# Interface review of a minibinder for the cyclin-dependent kinases regulatory subunit

A tyrosine in a helix near the target's C-terminus is the landmark of this site, which extends across a sheet of aromatic and aliphatic side chains to a charged loop. The target is the cyclin-dependent kinases regulatory subunit from Sar, and the binder is an 89-residue minibinder. All structures and binding effects described here are computed, not measured.

Target sequence: MNYSSQIDYSDKYYDETYEYRHVTLPKELSKQITPGKLLSEKEWRQLGIRMSLGWEHYATHKPEPNILLFRRPLGTDGTTGQVNPELARMQREQFRKQYGLA

Starting binder: MERDLRVTLGSGAVRDVRAERQGDTIVLTNAPYTVALIIQRFFKLNIDHNPDADDFADYLREADIPFRRRGDVFHAILPSGHRVVIEIL

The predicted pose of the binder on its target:
């Protein structure tokens, strides 16, 4: 059974510092993780999570441990994993416009 | 099930959020993404109940989200570090 195809990826969202998303694992994959443990990039890629470069598993969601919370610095270029200042400015502007902060 | 919430972000921006049951899902209207996960999952886990502020307090405790509560108003610090005020209307 290919459980990787059952992984759900949220839309991305921003604050002034980070880009965020969360990933929801099917129960079969969630059995392979230790609840409360933050996974390294190698570990979550080995589970079959497929995302561009720069993401960090930064928090758990304890009521539903199969939901993994990810973030990366604002402006991270997904092909290089490096911060691009122009992309960071654009993402920060997007955040401020969405929440009326400009 | 329909529920209104008022969310105040750290900036002071206020959003009137609506949570509605549609079949076996919860649809949010006007939710800032910073709180959308918490609100959506709270109502989804309680989709067959009539959840109130006491239930929301239990949910925040289970999630290890620090908060102060006064009535139906919650001052919480999200895992991202954001400070938000959430009122269950």
């Amino acid at each position: 059974m290919n459980y990787s195809s059952q992984i759900d990826y949220s839309d991305k969202y921003y604050d002034e510092t980070y880009e965020y998303r969360h990933v929801t694992l099917p129960k079969e994959l969630s059995k392979q993780i230790t609840p409360g443990k933050l996974l390294s990039e190698k570990e979550w890629r080995q589970l079959g999570i497929r995302m561009s470069l720069g993401w960090e598993h930064y928090a758990t969601h304890k009521p539903e441990p199969n939901i993994l919370l990810f973030r990366r610095p604002l402006g991270t270029d997904g092909t290089t994993g490096q911060v691009n200042p122009e992309l960071a400015r654009m993402q920060r502007e997007q955040f401020r416009k969405q929440y009326g902060l400009a | 099930m329909e529920r209104d919430l008022r969310v105040t972000l750290g900036s002071g921006a206020v959003r009137d959020v609506r949570a509605e049951r549609q079949g076996d899902t919860i649809v949010l209207t006007n939710a800032p993404y910073t709180v959308a996960l918490i609100i959506q999952r709270f109502f989804k886990l309680n989709i067959d109940h009539n959840p109130d502020a006491d239930d929301f307090a239990d949910y925040l405790r289970e999630a290890d989200i620090p908060f102060r509560r006064r009535g139906d108003v919650f001052h919480a610090i999200l895992p991202s570090g954001h400070r938000v005020v959430i009122e269950i209307l």

That tyrosine, target Y99, rests against binder L9 and P32. The binder's first helix meets target Y13, H22, E64 and I67, while its second helix and the following loop lie along target H61 to P63. Binder S80 and H82 sit against target Y20.

Each mutant is built on and compared with the reference, meaning the best design so far. Residues belong to the binder unless marked as the target's.

## T to I at position 34

For T to I at position 34, the predicted binding verdict is strongly favorable. In the first helix, T34 only grazes target Y99, whereas I34 packs against target Y13 and Y20. A larger, wholly nonpolar side chain probably suits these rings better than threonine does. This mutant becomes the reference.

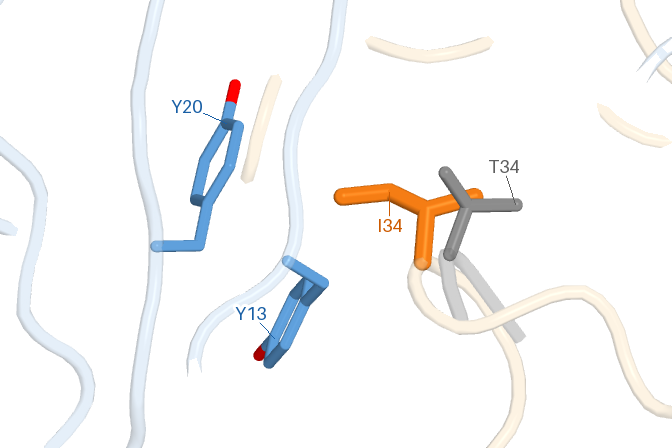
T to I at position 34 beside target Y13 and Y20, with the old side chain gray, the new one orange and target residues blue. Throughout, dashed lines are the polar contacts of just the one model drawn; the text goes by what most predictions agree on, which may be fewer bonds.

## S to N at position 80

With S to N at position 80, predicted binding is about steady. Either loop residue lies against target Y20 and Y58, so the amide adds no new partner. Elsewhere, I34 loses target Y20 and L37 loses target I67, at no evident net cost. The reference keeps S80.

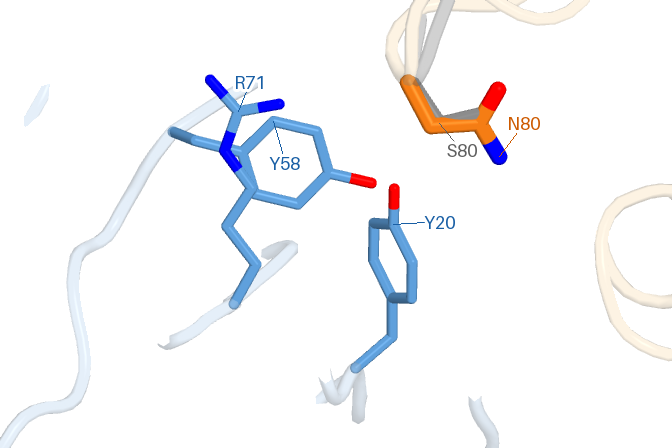
S to N at position 80, with target Y20, Y58 and R71.

## I to Y at position 34 and L to V at position 37

Carrying I to Y at position 34 and L to V at position 37, this mutant is predicted to bind far more weakly than the reference. It cannot be placed reliably on the target. Tyrosine may crowd target Y13 and Y20, or valine may fall short of leucine's partners, target H22 and I67. Neither edit is kept.

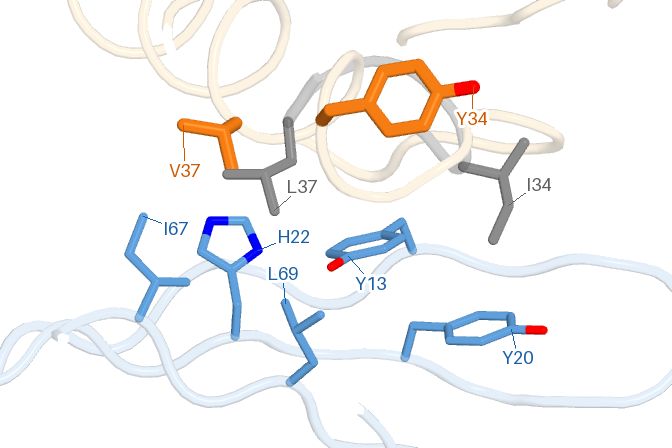
I to Y at position 34 and L to V at position 37, with target Y13, Y20, H22, I67 and L69.

## R to N at position 41

Looking at R to N at position 41, the computed verdict is strongly unfavorable. R41 reaches from the first helix to form a salt bridge with target E64 and lean on target I67. The mutant's binding mode is uncertain, but a short, neutral asparagine would be expected to lack both the reach and the charge. R41 stays.

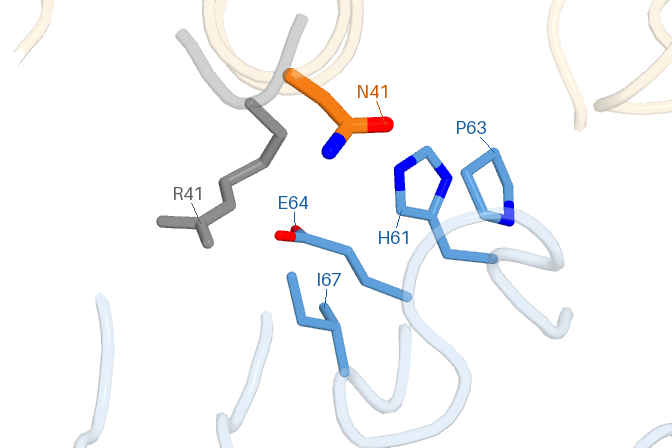
R to N at position 41, with target H61, P63, E64 and I67.

## Y to H at position 59 and E to H at position 62

For Y to H at position 59 with E to H at position 62, modelled binding is much lower. Both original residues pack against target P63 from the second helix, and Y59 also touches and hydrogen-bonds to target H61. No dependable complex emerges for the mutant, perhaps because the histidines cannot reproduce that fit. Both edits are dropped.

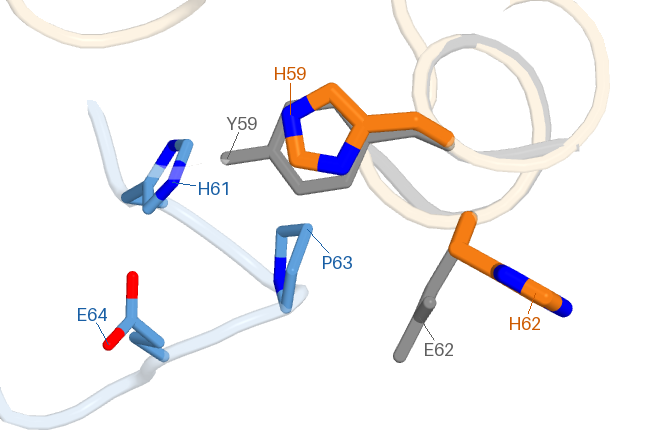
Y to H at position 59 and E to H at position 62, laid onto the reference pose, with target H61, P63 and E64.

## Y to Q at position 33

With Y to Q at position 33, the binder is predicted to bind more strongly than the reference. This first-helix position keeps its packing against target Y13 and its backbone hydrogen bond to target Y99. Packing against target Q98 gives way to a hydrogen bond, and this pairing of amides plausibly explains the gain. Q33 is carried forward.

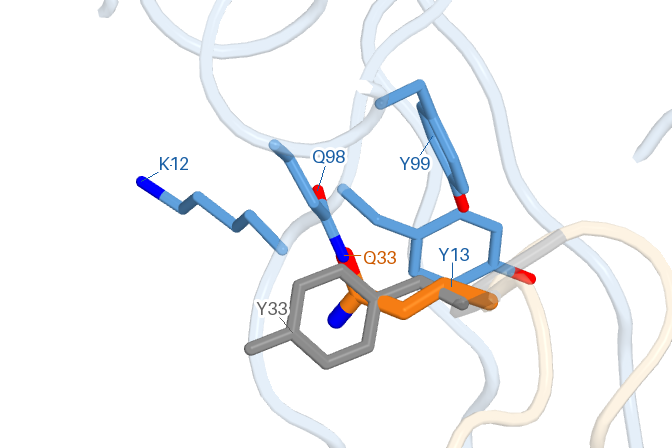
Y to Q at position 33, with target K12, Y13, Q98 and Y99.

## T to R at position 25 and K to Q at position 44

For T to R at position 25 and K to Q at position 44, the predicted verdict is favorable. Position 25 lies in the third strand and position 44 in the first helix. Neither consistently touches the target before or after, so the contacts do not explain the gain. Both edits enter the reference.

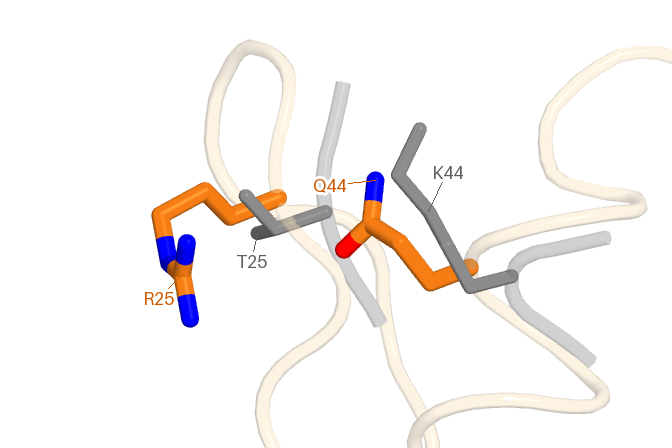
T to R at position 25 and K to Q at position 44, with no target residue near enough to draw.

## L to D at position 37 and D to N at position 64

With L to D at position 37 and D to N at position 64, predicted binding is much lower. The mutant finds no convincing placement. Aspartate would put a charge where leucine covers target H22 and I67, while asparagine would remove the salt bridge between the binder's loop and target K62. Either could be costly, and the reference stands.

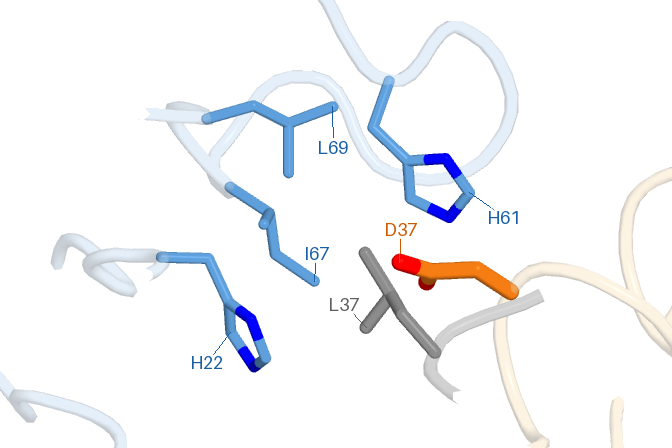
L to D at position 37, with target H22, H61, I67 and L69.

## Q to E at position 33 and I to Q at position 38

Given Q to E at position 33 and I to Q at position 38, the binder is expected to bind more weakly than the reference. E33 retains the contacts with target Y13 and Y99 but loses the hydrogen bond to target Q98. Farther along the helix, Q38 gives up isoleucine's faint contact with target H61. The missing bond is a plausible cause, though the edits are not separated. Neither is kept.

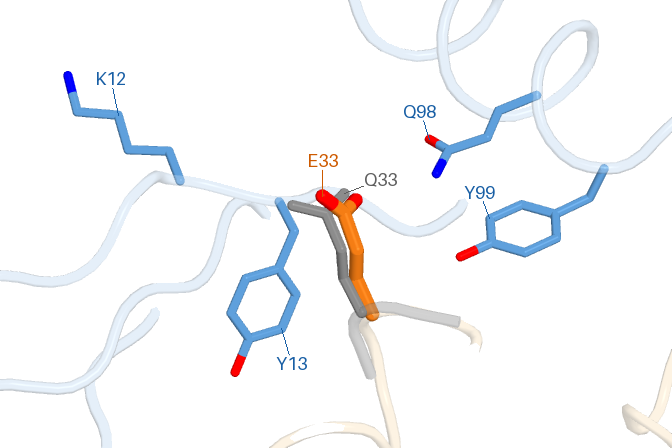
Q to E at position 33, with target K12, Y13, Q98 and Y99.

## A to V at position 13, I to V at position 34 and L to M at position 37

Looking at A to V at position 13, I to V at position 34 and L to M at position 37, the computed verdict is favorable. In the second strand, V13 packs against target Y99 and L101, where alanine only brushes the tyrosine. The flexible M37 keeps target H22 and I67 and adds target H61.

These additions may outweigh the losses: V34 leaves target Y20 and only skims target Y13, and R15 stops packing against target Y99. All three edits go forward.

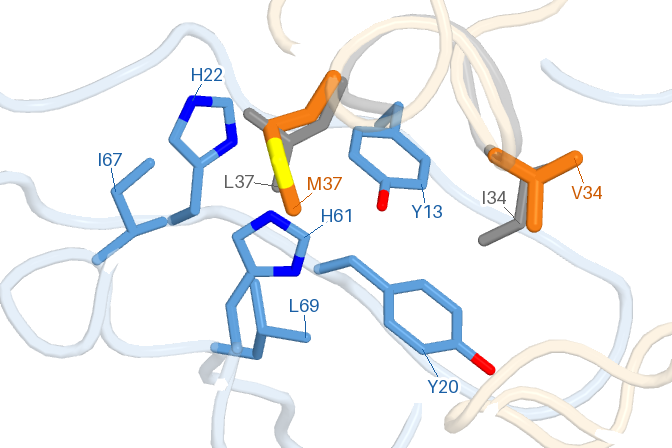
I to V at position 34 and L to M at position 37, with target Y13, Y20, H22, H61, I67 and L69.

## V to I at position 34, L to F at position 45 and P to A at position 79

For V to I at position 34, L to F at position 45 and P to A at position 79, predicted binding is much lower. I34 regains target Y13 and Y20, and F45, in the first helix, meets target E64 as leucine does. In the loop, A79 trades proline's packing against target L69 for glancing contact with target Y58 and A59.

M37 also gains target L69, and Y59 gains a hydrogen bond to target E64, so the contacts explain the drop poorly. Phenylalanine's bulk or the loss of proline's rigidity may matter. The reference is unchanged.

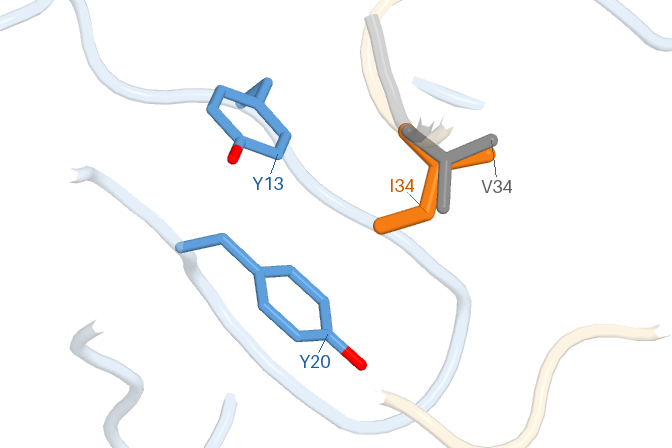
V to I at position 34, with target Y13 and Y20.

## V to I at position 34 and I to F at position 38

With V to I at position 34 and I to F at position 38, the mutant is predicted to bind more strongly than the reference. I34 again settles against target Y13 and Y20. F38 reaches target H61 and L69, where I38 has no persistent contact, and M37 also picks up target L69.

Fuller nonpolar coverage by the first helix seems to offset losses elsewhere. R15 loses a hydrogen bond to the backbone of target Q98, P79 leaves target L69, and H82 leaves target Y20. This mutant becomes the reference.

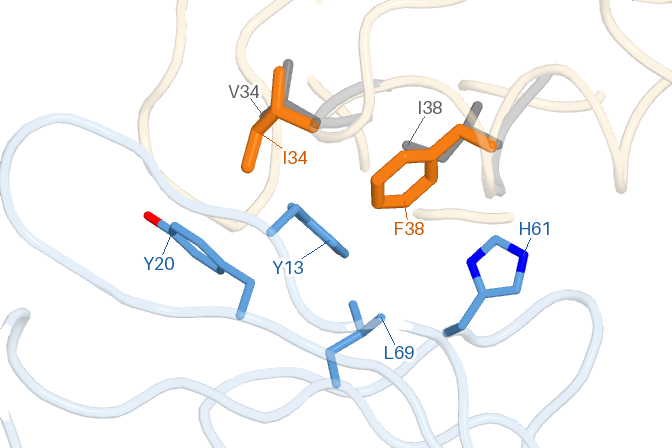
V to I at position 34 and I to F at position 38, with target Y13, Y20, H61 and L69.

## Q to I at position 33

For Q to I at position 33, the modelled verdict is strongly unfavorable. Isoleucine still touches target Y13, but the hydrogen bonds to target Q98 and Y99 disappear, and M37 loses target L69. New packing by R41, P79 and H82, against target E64, L69 and Y20 respectively, apparently cannot compensate. Q33 stays.

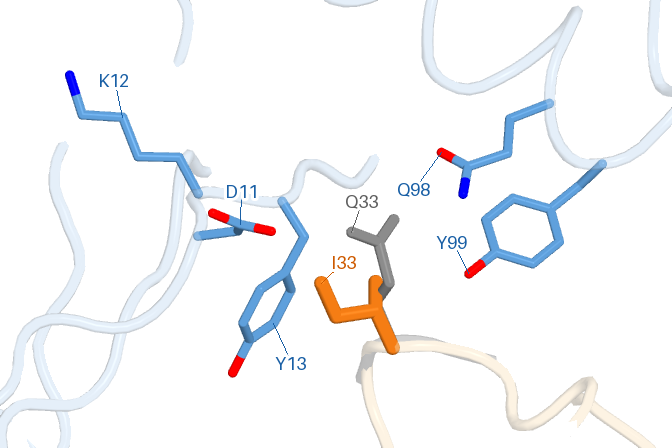
Q to I at position 33, with target D11, K12, Y13, Q98 and Y99.

## P to I at position 79 and H to L at position 82

With P to I at position 79 and H to L at position 82, computed binding is much lower. I79 packs against target Y58 and A59, which proline only grazes. In the sixth strand, however, L82 forfeits histidine's hydrogen bond and packing with target D15, while M37 loses target L69 and S80 loses target Y58. Depriving the aspartate of its polar partner may be the main cost. Both edits are dropped.

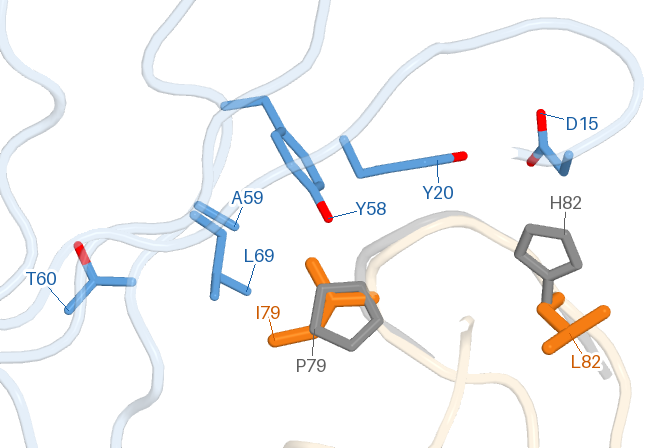
P to I at position 79 and H to L at position 82, with target D15, Y20, Y58, A59, T60 and L69.

## Q to Y at position 33 and I to G at position 34

Carrying Q to Y at position 33 and I to G at position 34, this mutant is predicted to bind far more weakly than the reference. Y33 touches target Q98 without the hydrogen bond. G34 keeps only a trace of contact with target Y13 and may also loosen the helix. P79 gains target L69 and H82 gains target Y20, but M37 loses target H61 and L69, and S80 loses target Y58. The reference stands.

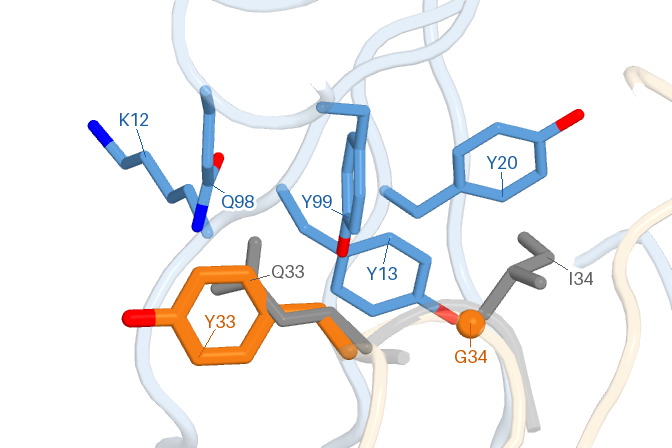
Q to Y at position 33 and I to G at position 34, with target K12, Y13, Y20, Q98 and Y99.

## Q to E at position 40

Looking at Q to E at position 40, the predicted verdict is about neutral. Neither side chain makes lasting target contact from this spot in the first helix, which probably explains why the added charge matters little. The reference keeps Q40.

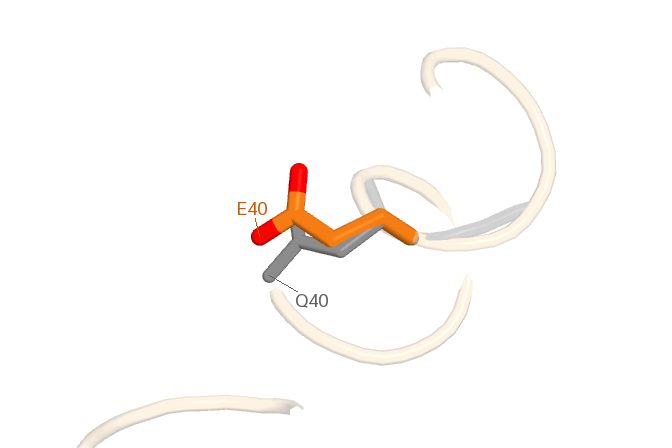
Q to E at position 40, with no target residue near enough to draw.

## I to R at position 34, R to I at position 41 and Y to F at position 59

For I to R at position 34, R to I at position 41 and Y to F at position 59, predicted binding is much lower. The mutant's placement is too uncertain to show contacts. The edits would bring a charge against target Y13 and Y20, remove the salt bridge to target E64, and delete the hydroxyl that presumably bonds to target H61. Any could contribute, and none is kept.

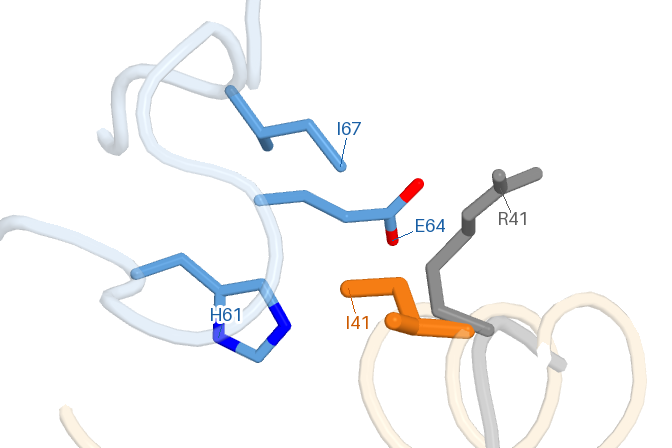
R to I at position 41, laid onto the reference pose, with target H61, E64 and I67.

## Q to V at position 33

With Q to V at position 33, the binder is expected to bind far more weakly than the reference. Valine preserves the packing against target Y13 and the backbone bond to target Y99, but its side chain cannot hydrogen-bond to target Q98. Although S80 also loses target Y58, the result again suggests that the amide matters. Q33 stays.

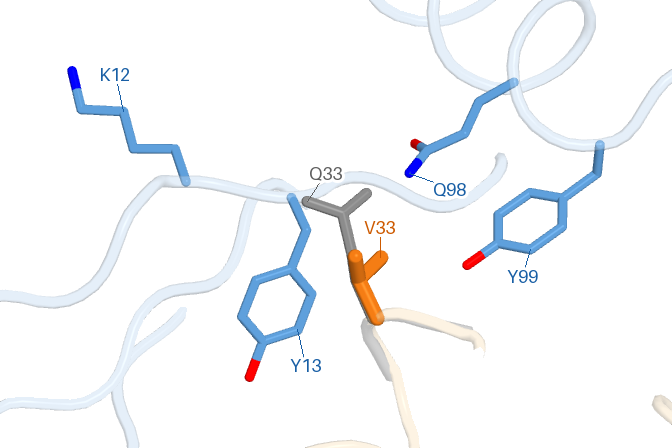
Q to V at position 33, with target K12, Y13, Q98 and Y99.

## I to M at position 34 and S to F at position 80

For I to M at position 34 and S to F at position 80, the computed verdict is strongly unfavorable. M34 meets target F95 instead of target Y13 and Y20, and F80 keeps target Y58 but loses target Y20. R15 regains its bond to the backbone of target Q98, which seems too little to repay the lost tyrosine packing. Neither edit is kept.

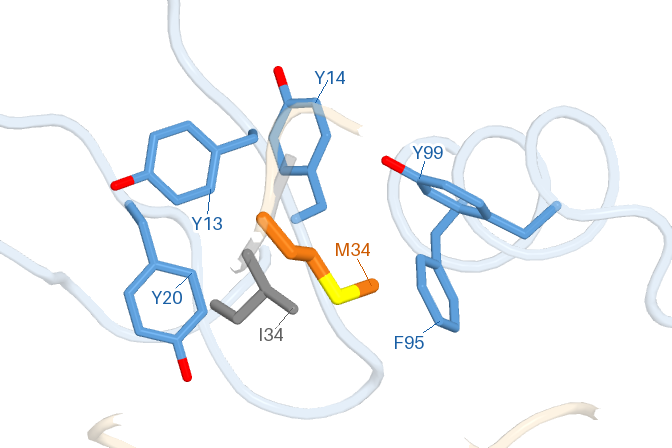
I to M at position 34, with target Y13, Y14, Y20, F95 and Y99.

## The resulting design and what the target favors

The best design is the reference formed by V to I at position 34 with I to F at position 38. It differs from the start by V13, R25, Q33, I34, M37, F38 and Q44, and is predicted to bind far better, with a confidently modelled interface.

Final binder: MERDLRVTLGSGVVRDVRAERQGDRIVLTNAPQIVAMFIQRFFQLNIDHNPDADDFADYLREADIPFRRRGDVFHAILPSGHRVVIEIL

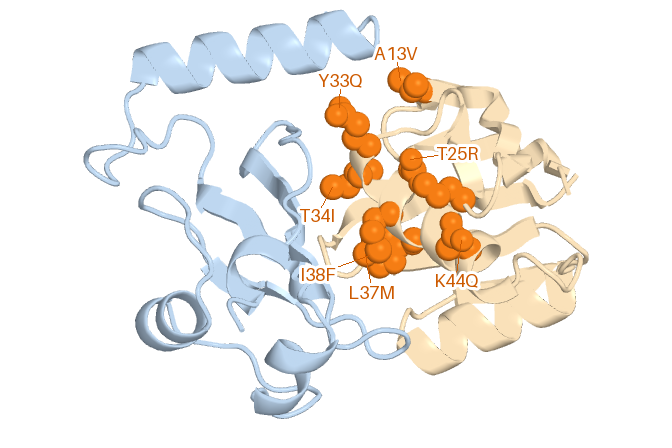
The whole final complex, with the target pale blue, the binder pale orange and side chains that differ from the start as orange spheres.

The predictions favor an interface carried by the binder's first helix. Single edits give the clearest support to glutamine at position 33 for bonding to target Q98, isoleucine at 34 for covering target Y13 and Y20, and arginine at 41 for pairing with target E64. Combined edits suggest large nonpolar side chains at 37 and 38, with M37 over target H22 and I67 and joining F38 against target H61 and L69. Valine at 13, beside target Y99 and L101, has similarly indirect support.

Around this core, the predictions favor keeping the polar links of Y59 to target H61, D64 to target K62 and H82 to target D15, although none is edited alone. They disfavor isoleucine or valine at 33 and asparagine at 41. Mutants that include glycine, tyrosine, arginine or methionine at 34, or valine or aspartate at 37, also fare poorly, always alongside other edits. Overall, the predictions favor close nonpolar packing over the target's sheet with the surrounding hydrogen bonds and salt bridges left intact.